# Side-chain replacements in an antibody Fv against a helix-turn-helix domain

The site on this helix-turn-helix domain protein, from unclassified Candidatus Hydrogenedentes, posed a mixed chemical problem: a binder had to cover nonpolar helical surface while accommodating charged side chains and the polar backbone of a loop. All structures and binding outcomes here were computed, and none was measured.

Target sequence: MEKLIDVREVAKVLGVSTRKVWAMRDAGYMPMPVKLGGSVRWLESALSEWLRNGAPDCRKMKGGQYGR

Starting Fv: VH: QVQLVQSGAEVKKTGSSVKVSCKASGYTFTDEYIHWVRQAPGQALEWMGHFVPGDSTTKYNDKFKGRVTLTVDRSMSTAYMELSSLRSEDTAMYYCKTGPNIFEYWGQGTMVTVSS VL: DIVMTQSPDSLAVSLGERATINCKSSQSLQGKNIKLNLLTWYQQKPGQPPKLLIYWASTRESGVPDRFSGSGSGTDFTLTISSLQAEDVAVYYCQNSNTDSQTFGQGTKVEIK

Predicted complex (target, then binder):
């Protein structure tokens, strides 16, 4: 079952502010979120894979799979 | 590189107040929490509260019941912790920190000694 | 508040032997959607601020030696030092890593037997 994760839960897991999460997203460090009518969410599976891989800088991955 | 540099040691009398500063560098000050933690000699760490510079929100440990005031100066990237109505049991090392988890940095500590 | 309880309060271990420190929380530290446990371990030597060893219960911080490992989930967590070295003499703290309410265990002092 695919869960959608909001910025507050992402911030809690990372231990940073929501402002920082948005900054990381804007800079392309994180997996690409999905948009739901003006809301921004992340797929739980994409976040979990990213974290399992050591939270790599997604700008350094070929093909831009995680974000921009 | 990230640094949190705190003000120097303080010696205070009971009943007075102390204000400890924590100057941040090496990151965007408004992006991170600033937490304050203290440790009395030979004792465990105790979380006092946090300030979120980006939106000016605070959270305090109820144990301190209004004796702690957390503020920041965004233009100087500096956080402040003020503890009023000092008692001898407030003698402790006071730390500012970011984090927890992936962005974890600690100040060097500020020793506050309270004597009558 | 989430209460963090460590055991033992002190531990004496021969050089090269295993040291084991337990930490219990009064409530689960596991996230509801992302199944990470918000549990952090620190090492503190005299006159120094705490040093981060492990976060998310089992993720070792960069530069921390492989002999340090964390395990557990929910409410029961363990820090293991697989082969104690002289420089590992310190006090160790577990922490509920919630940004809105951080609580620390009382500490476990590790000494050489």
């Amino acid at each position: 079952m695919e869960k959608l994760i909001d910025v507050r839960e992402v911030a809690k897991v990372l231990g940073v502010s929501t402002r920082k999460v948005w900054a990381m997203r804007d800079a392309g460090y994180m997996p690409m979120p999905v948009k739901l009518g003006g809301s921004v969410r992340w797929l739980e599976s994409a976040l979990s894979e990213w974290l399992r891989n050591g939270a790599p800088d997604c700008r350094k991955m070929k093909g831009g799979q995680y974000g921009r | 590189q990230v640094q949190l540099v705190q003000s120097g040691a303080e010696v205070k009398k009971t009943g007075s107040s102390v204000k400890v500063s924590c100057k941040a560098s090496g990151y965007t000050f408004t992006d991170e929490y600033i937490h304050w933690v203290r440790q009395a000699p030979g004792q465990a760490l105790e979380w006092m509260g946090h300030f979120v510079p980006g939106d000016s929100t605070t959270k305090y440990n109820d144990k301190f019941k209004g004796r702690v005031t957390l503020t920041v100066d965004r233009s100087m990237s500096t956080a402040y912790m003020e503890l009023s109505s000092l008692r001898s049991e407030d003698t402790a090392m006071y730390y500012c920190k970011t984090g927890p988890n992936i962005f974890e940095y600690w100040g060097q500590g500020t020793m506050v000694t309270v004597s009558s | 508040d989430i209460v963090m309880t460590q055991s033992p309060d002190s531990l004496a271990v021969s050089l090269g032997e295993r040291a084991t420190i337990n930490c219990k929380s009064s409530q689960s530290l596991q996230g509801k959607n992302i199944k990470l446990n918000l549990l952090t371990w620190y090492q503190q030597k005299p006159g120094q601020p705490p040093k981060l060893l492990i976060y998310w219960a089992s993720t070792r911080e960069s530069g921390v030696p492989d002999r340090f490992s964390g395990s557990g989930s929910g409410t029961d967590f363990t820090l293991t030092i697989s082969s104690l070295q002289a420089e590992d003499v310190a006090v160790y703290y577990c922490q509920n890593s919630n940004t809105d309410s951080q609580t620390f265990g009382q500490g476990t002092k590790v000494e050489i037997k």

Binder residues carry H: (heavy chain) or L: (light chain), numbered sequentially along each chain; target residues have no prefix. Initially, CDR-H1 lay against V16, S17, R19 and K20, while CDR-L1 and CDR-L2 covered I5, V13, L14 and L51. Each variant was made from, and compared with, the best design so far, called the working design.

## 1. L:L36→M

With L:L36→M, the complex was predicted to form more readily. Leucine at this CDR-L1 position had touched L51, whereas methionine reached V13 as well. Its longer, flexible side chain probably fitted the nonpolar surface better. This variant became the working design.

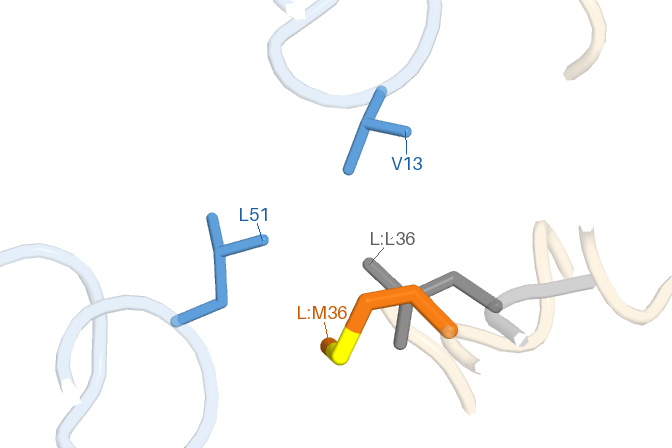
L:L36→M beside V13 and L51, with the old side chain gray, the new one orange and target residues blue. Only one of the repeated predictions is pictured each time, with dashes for its possible hydrogen bonds; a bond that most other predictions lack is treated as absent in the text.

## 2. H:E32→Y and H:T57→E

For predicted binding, H:E32→Y with H:T57→E was beneficial. In CDR-H1, H:32 exchanged a salt bridge with K20 for packing against V16. Its neighbor H:D31 took over K20, and backbone-to-backbone hydrogen bonds joined H:D31 to S17 and H:Y33 to G15. H:57, in CDR-H2, made no persistent contact before or after, so better seating of CDR-H1 seemed the likelier explanation, although neither replacement was isolated. Both were carried forward.

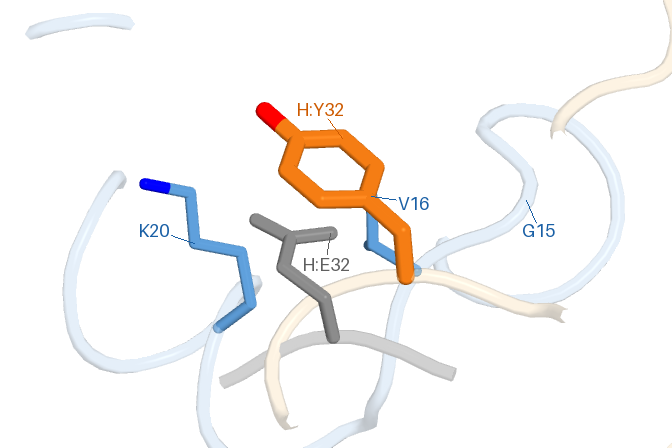
H:E32→Y beside G15, V16 and K20.

## 3. H:Y33→Q and L:D100→Y

With H:Y33→Q and L:D100→Y, predicted binding moved sharply downward. Glutamine still touched G15 but lost the backbone bond to it and the packing on V16. In CDR-L3, tyrosine only grazed K12, where aspartate had formed a salt bridge. Either loss could have mattered, and neither replacement was kept.

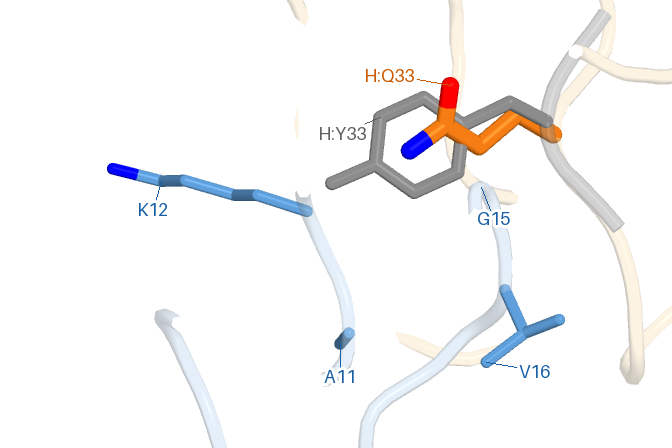
H:Y33→Q beside A11, K12, G15 and V16.

## 4. L:N33→L and L:M36→F

With L:N33→L and L:M36→F present, the binder's hold was expected to loosen. Leucine rested against I5 and E9 but could not reproduce asparagine's hydrogen bonds to K3 and E9. Phenylalanine met S48, L51 and R52, as methionine by then did. The lost polar bonds were a plausible cause, though a poorly fitting ring was not excluded. The pair was discarded.

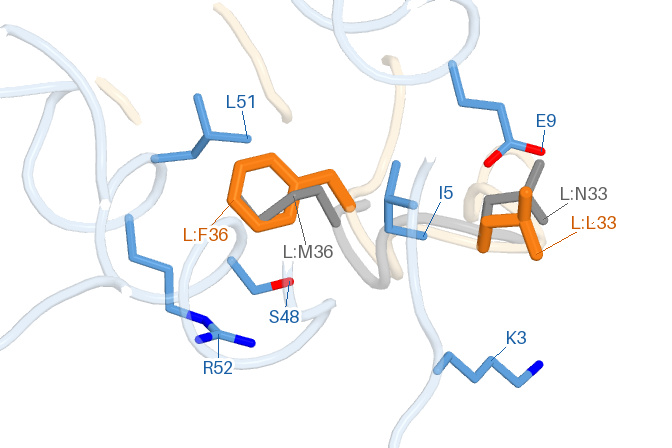
L:N33→L and L:M36→F beside K3, I5, E9, S48, L51 and R52.

## 5. H:V52→A

After H:V52→A, the modelled complex formed less readily. The shortened CDR-H2 side chain no longer reached S17, and H:Y33 lost its backbone bond and packing with G15. In this setting, valine may have helped position CDR-H1. The working design was unchanged.

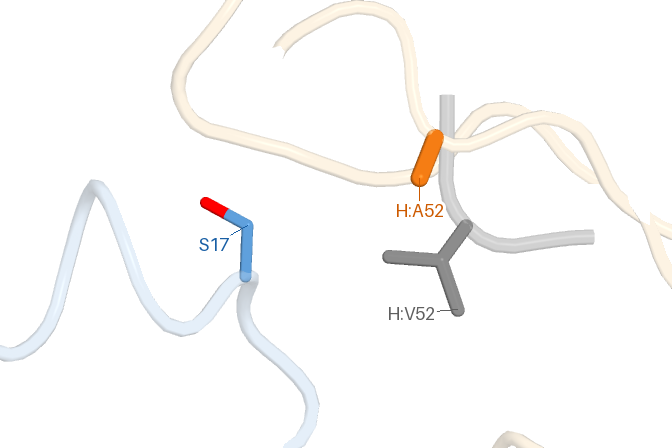
H:V52→A beside S17.

## 6. H:D31→S and H:Y33→D

For computed binding, H:D31→S with H:Y33→D was very harmful. Serine still touched K20 but lacked the salt bridges to R19 and K20 and the backbone bond to S17. H:D33 left G15 and V16, merely brushing S17. A new salt bridge from H:D55 to R19 apparently could not compensate, and the variant was dropped.

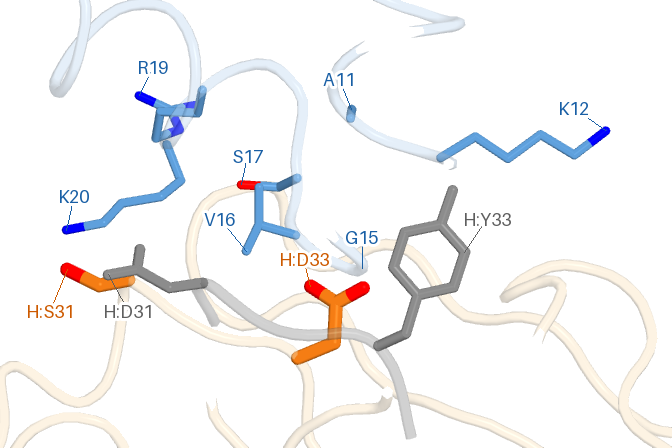
H:D31→S and H:Y33→D near G15, V16, S17, R19 and K20.

## 7. H:Y33→P and L:L38→F

For H:Y33→P with L:L38→F, the direction of predicted binding was steeply downward. Proline, which has no backbone NH to donate, retained V16 but lost the bond to G15. Phenylalanine in CDR-L1 met V13 more fully than leucine had, while L:T99 lost its contacts with K12. The effects could not be separated, and neither replacement was retained.

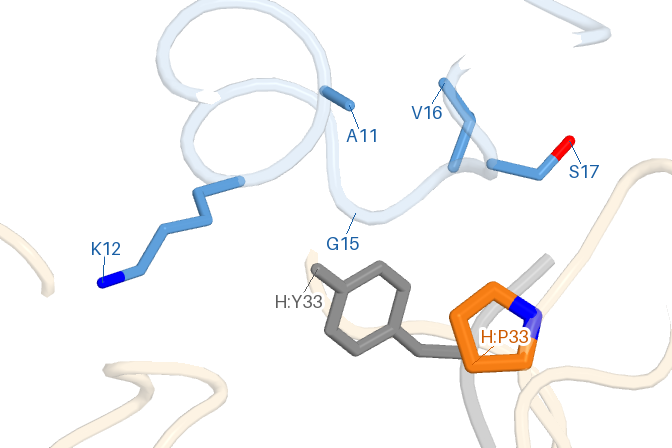
H:Y33→P beside A11, K12, G15, V16 and S17.

## 8. H:D31→L and L:L38→F

Given H:D31→L and L:L38→F, the modelled hold loosened. H:L31 preserved the backbone bond to S17 and lay against R19 and K20, but could not pair with their charges. L:F38 again packed against V13. Added nonpolar contact seemed a poor substitute for salt bridges, and the working design stood.

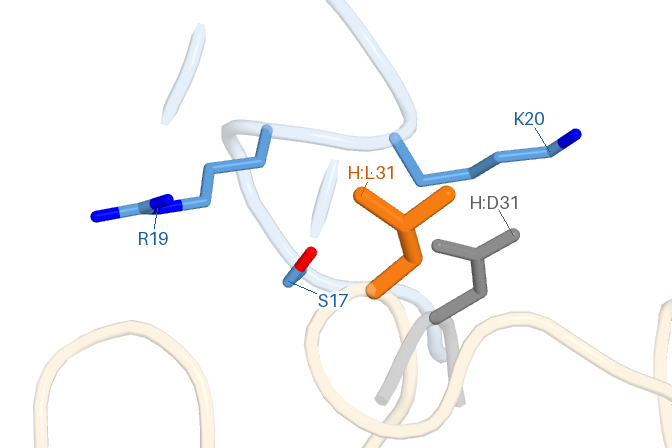
H:D31→L beside S17, R19 and K20.

## 9. H:S56→D

With H:S56→D, the complex was predicted to form about as readily. Neither residue at this CDR-H2 position engaged the target consistently, which probably left the added charge without a partner. New hydrogen bonds from H:T30 to S17 and H:D55 to T18 brought no evident advantage. Serine was kept.

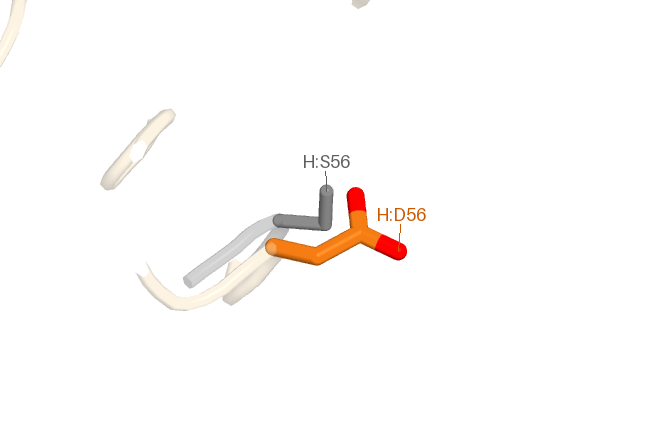
H:S56→D, with no target residue near enough to be drawn.

## 10. H:D55→S and L:N33→F

For predicted binding, H:D55→S with L:N33→F was harmful. Serine gave up marginal contact with S17 and T18. Phenylalanine, like leucine earlier, packed against I5 and E9 without the hydrogen bonds to K3 and E9, again suggesting that L:33 needed a polar group. Both were set aside.

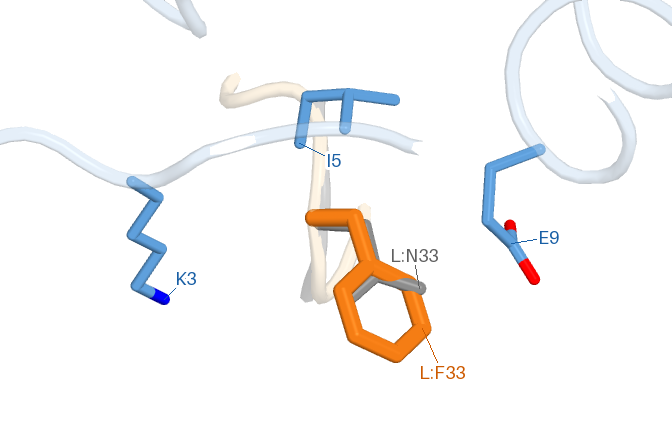
L:N33→F beside K3, I5 and E9.

## 11. H:Y33→L and L:I34→M

H:Y33→L with L:I34→M sent computed binding sharply downward. Leucine touched V16 and S17 but lost G15, including the backbone bond. Methionine kept I5 and L47 and gained a backbone hydrogen bond to E9, but left V13. Nonpolar character alone thus seemed insufficient at one or both positions. The variant was not adopted.

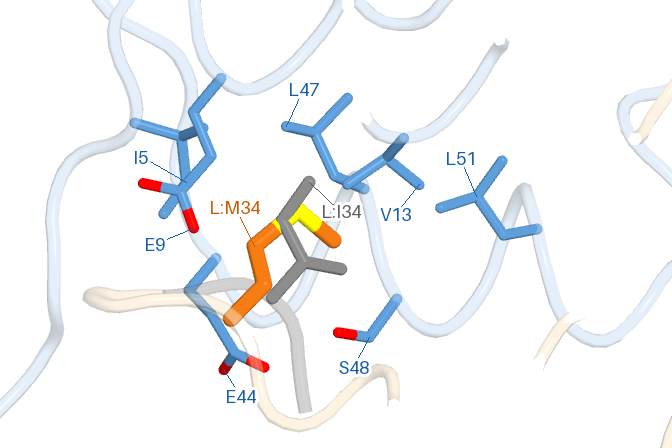
L:I34→M near I5, E9, V13 and L47.

## 12. H:Y32→E and L:M36→L

With H:Y32→E and L:M36→L in place, the hold was predicted to loosen greatly. These reversions restored the glutamate's salt bridge to K20 and confined L:36 to L51, while CDR-H1 lost its backbone pairing with G15 and S17. Only H:E57 still differed from the start, so it was unlikely to explain the earlier gains alone. H:Y32 and L:M36 stayed.

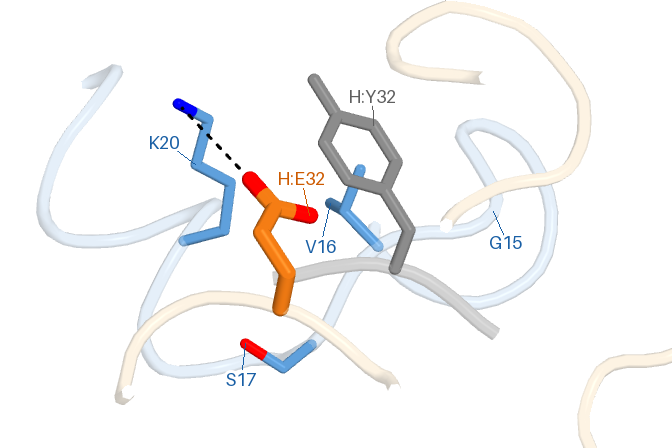
H:Y32→E beside G15, V16, S17 and K20.

## 13. H:D31→N and L:N33→I

After H:D31→N and L:N33→I, the complex was expected to form far less readily. Asparagine preserved aspartate's shape and the backbone bond to S17, but not the salt bridges. Isoleucine met I5 and E9 without hydrogen bonding to K3 or E9. Polar losses in both chains may have added together, and the pair was rejected.

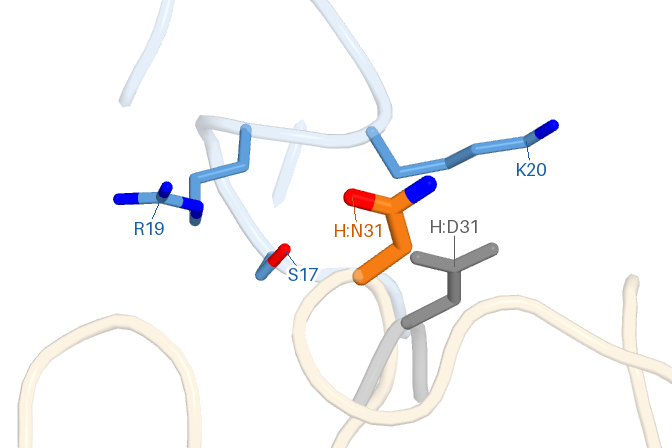
H:D31→N beside S17, R19 and K20.

## 14. H:I102→N and L:D100→S

For modelled binding, H:I102→N with L:D100→S was essentially inconsequential. In CDR-H3, isoleucine had only skimmed L14 and A55, and asparagine similarly skimmed G54 and A55. Serine lost the salt bridge to K12, which was either dispensable or offset by gains such as L:W56 packing against L14 and G54. The working design was retained.

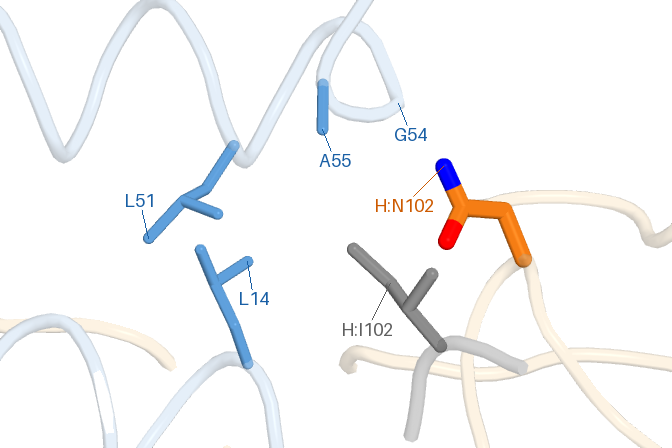
H:I102→N beside L14, L51, G54 and A55.

## 15. L:K32→P and L:I34→G

With L:K32→P and L:I34→G, predicted binding fell steeply. Lysine had scarcely reached K3, whereas isoleucine had nestled among I5, V13 and L47. The variant could not be placed reliably on the target, so its contacts were unknown. Removing a nonpolar anchor, altering the flexibility of CDR-L1, or both may have been responsible. It was discarded.

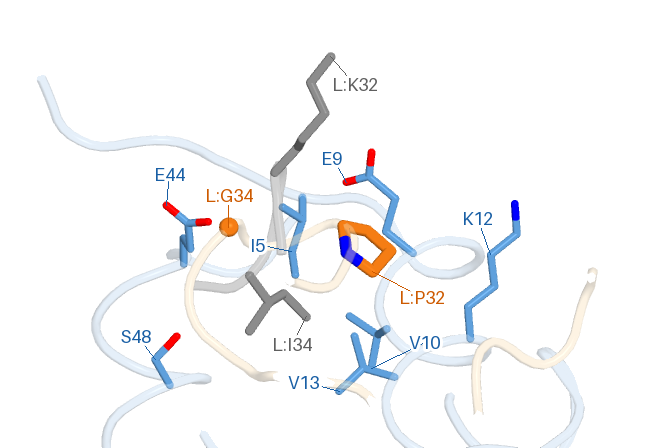
L:K32→P and L:I34→G near I5, E9, V13, E44 and S48.

## 16. H:D31→I

With H:D31→I present, the computed hold loosened. Isoleucine maintained the backbone bond to S17 and contact with K20, but forfeited the salt bridges to R19 and K20. This single replacement gave the clearest indication that negative charge suited the position. Aspartate remained.

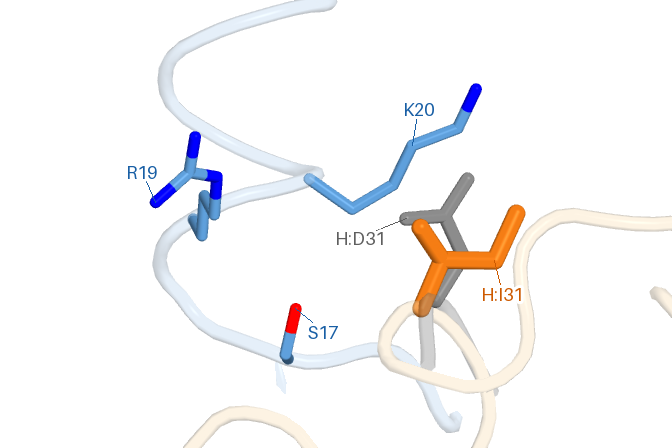
H:D31→I beside S17, R19 and K20.

## 17. H:V52→A and H:N101→G

With H:V52→A and H:N101→G, the complex was predicted to form more readily. Alanine again lost S17, and glycine in CDR-H3 lost a faint contact with V13. Elsewhere, H:D55 gained a hydrogen bond to T18, L:I34 reached S48, and L:W56 met L14. Because H:V52→A alone had been unfavorable in the same working design, glycine made the difference, at least alongside alanine. Its own contacts offered no explanation; it perhaps let neighboring loops settle closer. Both replacements were carried forward.

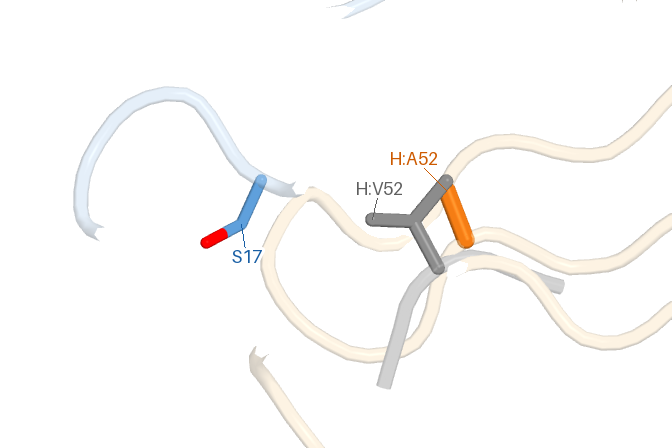
H:V52→A beside S17.

## 18. H:Y32→T and L:W56→I

For predicted binding, H:Y32→T with L:W56→I was harmful. Threonine left V16 and hardly reached S17. In CDR-L2, tryptophan had spanned L14, L51, G54 and A55, whereas isoleucine met only V13. The binder shifted on the target, and H:Y33 lost G15 and V16. One or both aromatic side chains probably helped fix its orientation, and neither replacement was kept.

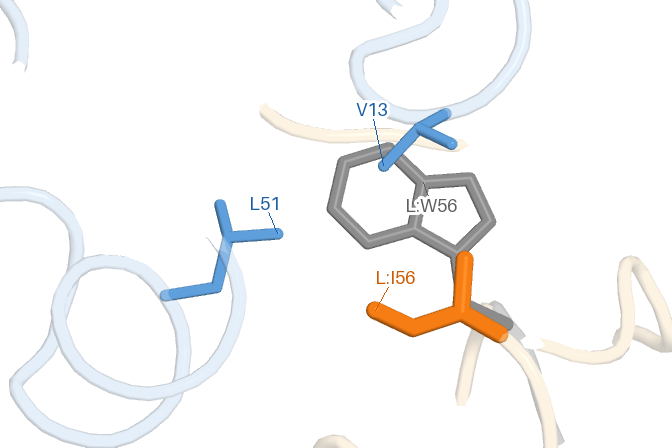
L:W56→I beside V13 and L51, with the previous binder superimposed on the new pose.

## The final design and the target's preferences

Variant 17 was the best overall, carrying H:E32→Y, H:V52→A, H:T57→E, H:N101→G and L:L36→M. Its predicted binding was far better than that of the starting Fv, and its interface was modelled with moderate confidence.

Final Fv: VH: QVQLVQSGAEVKKTGSSVKVSCKASGYTFTDYYIHWVRQAPGQALEWMGHFAPGDSETKYNDKFKGRVTLTVDRSMSTAYMELSSLRSEDTAMYYCKTGPGIFEYWGQGTMVTVSS VL: DIVMTQSPDSLAVSLGERATINCKSSQSLQGKNIKMNLLTWYQQKPGQPPKLLIYWASTRESGVPDRFSGSGSGTDFTLTISSLQAEDVAVYYCQNSNTDSQTFGQGTKVEIK

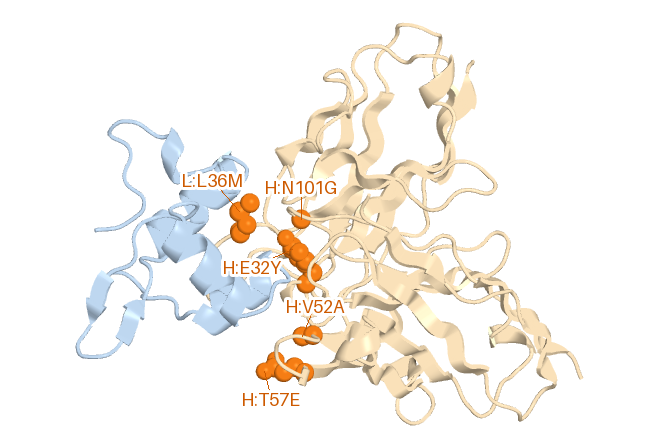
The final complex, with the target pale blue, the binder pale orange and side chains differing from the start as orange spheres.

Along the target's G15–K20 stretch, the predictions favored an acidic H:31 near R19 and K20, followed by tyrosines at H:32 and H:33 against V16, with the CDR-H1 backbone bonded to G15 and S17. In the light chain, they favored a hydrogen-bonding asparagine at L:33 for K3 and E9, and substantial nonpolar side chains over the helices: isoleucine at L:34, methionine at L:36 and tryptophan at L:56. Several of these preferences rested on paired replacements. Glycine at H:101 was favored together with alanine at H:52, while the changes tried at H:56, and jointly at H:102 and L:100, mattered little.

The predictions argued against neutralizing H:31, making L:33 nonpolar, shortening H:52 alone, or introducing proline and glycine together into CDR-L1. Every variant lacking H:Y33 fared far worse, although each also carried a second replacement.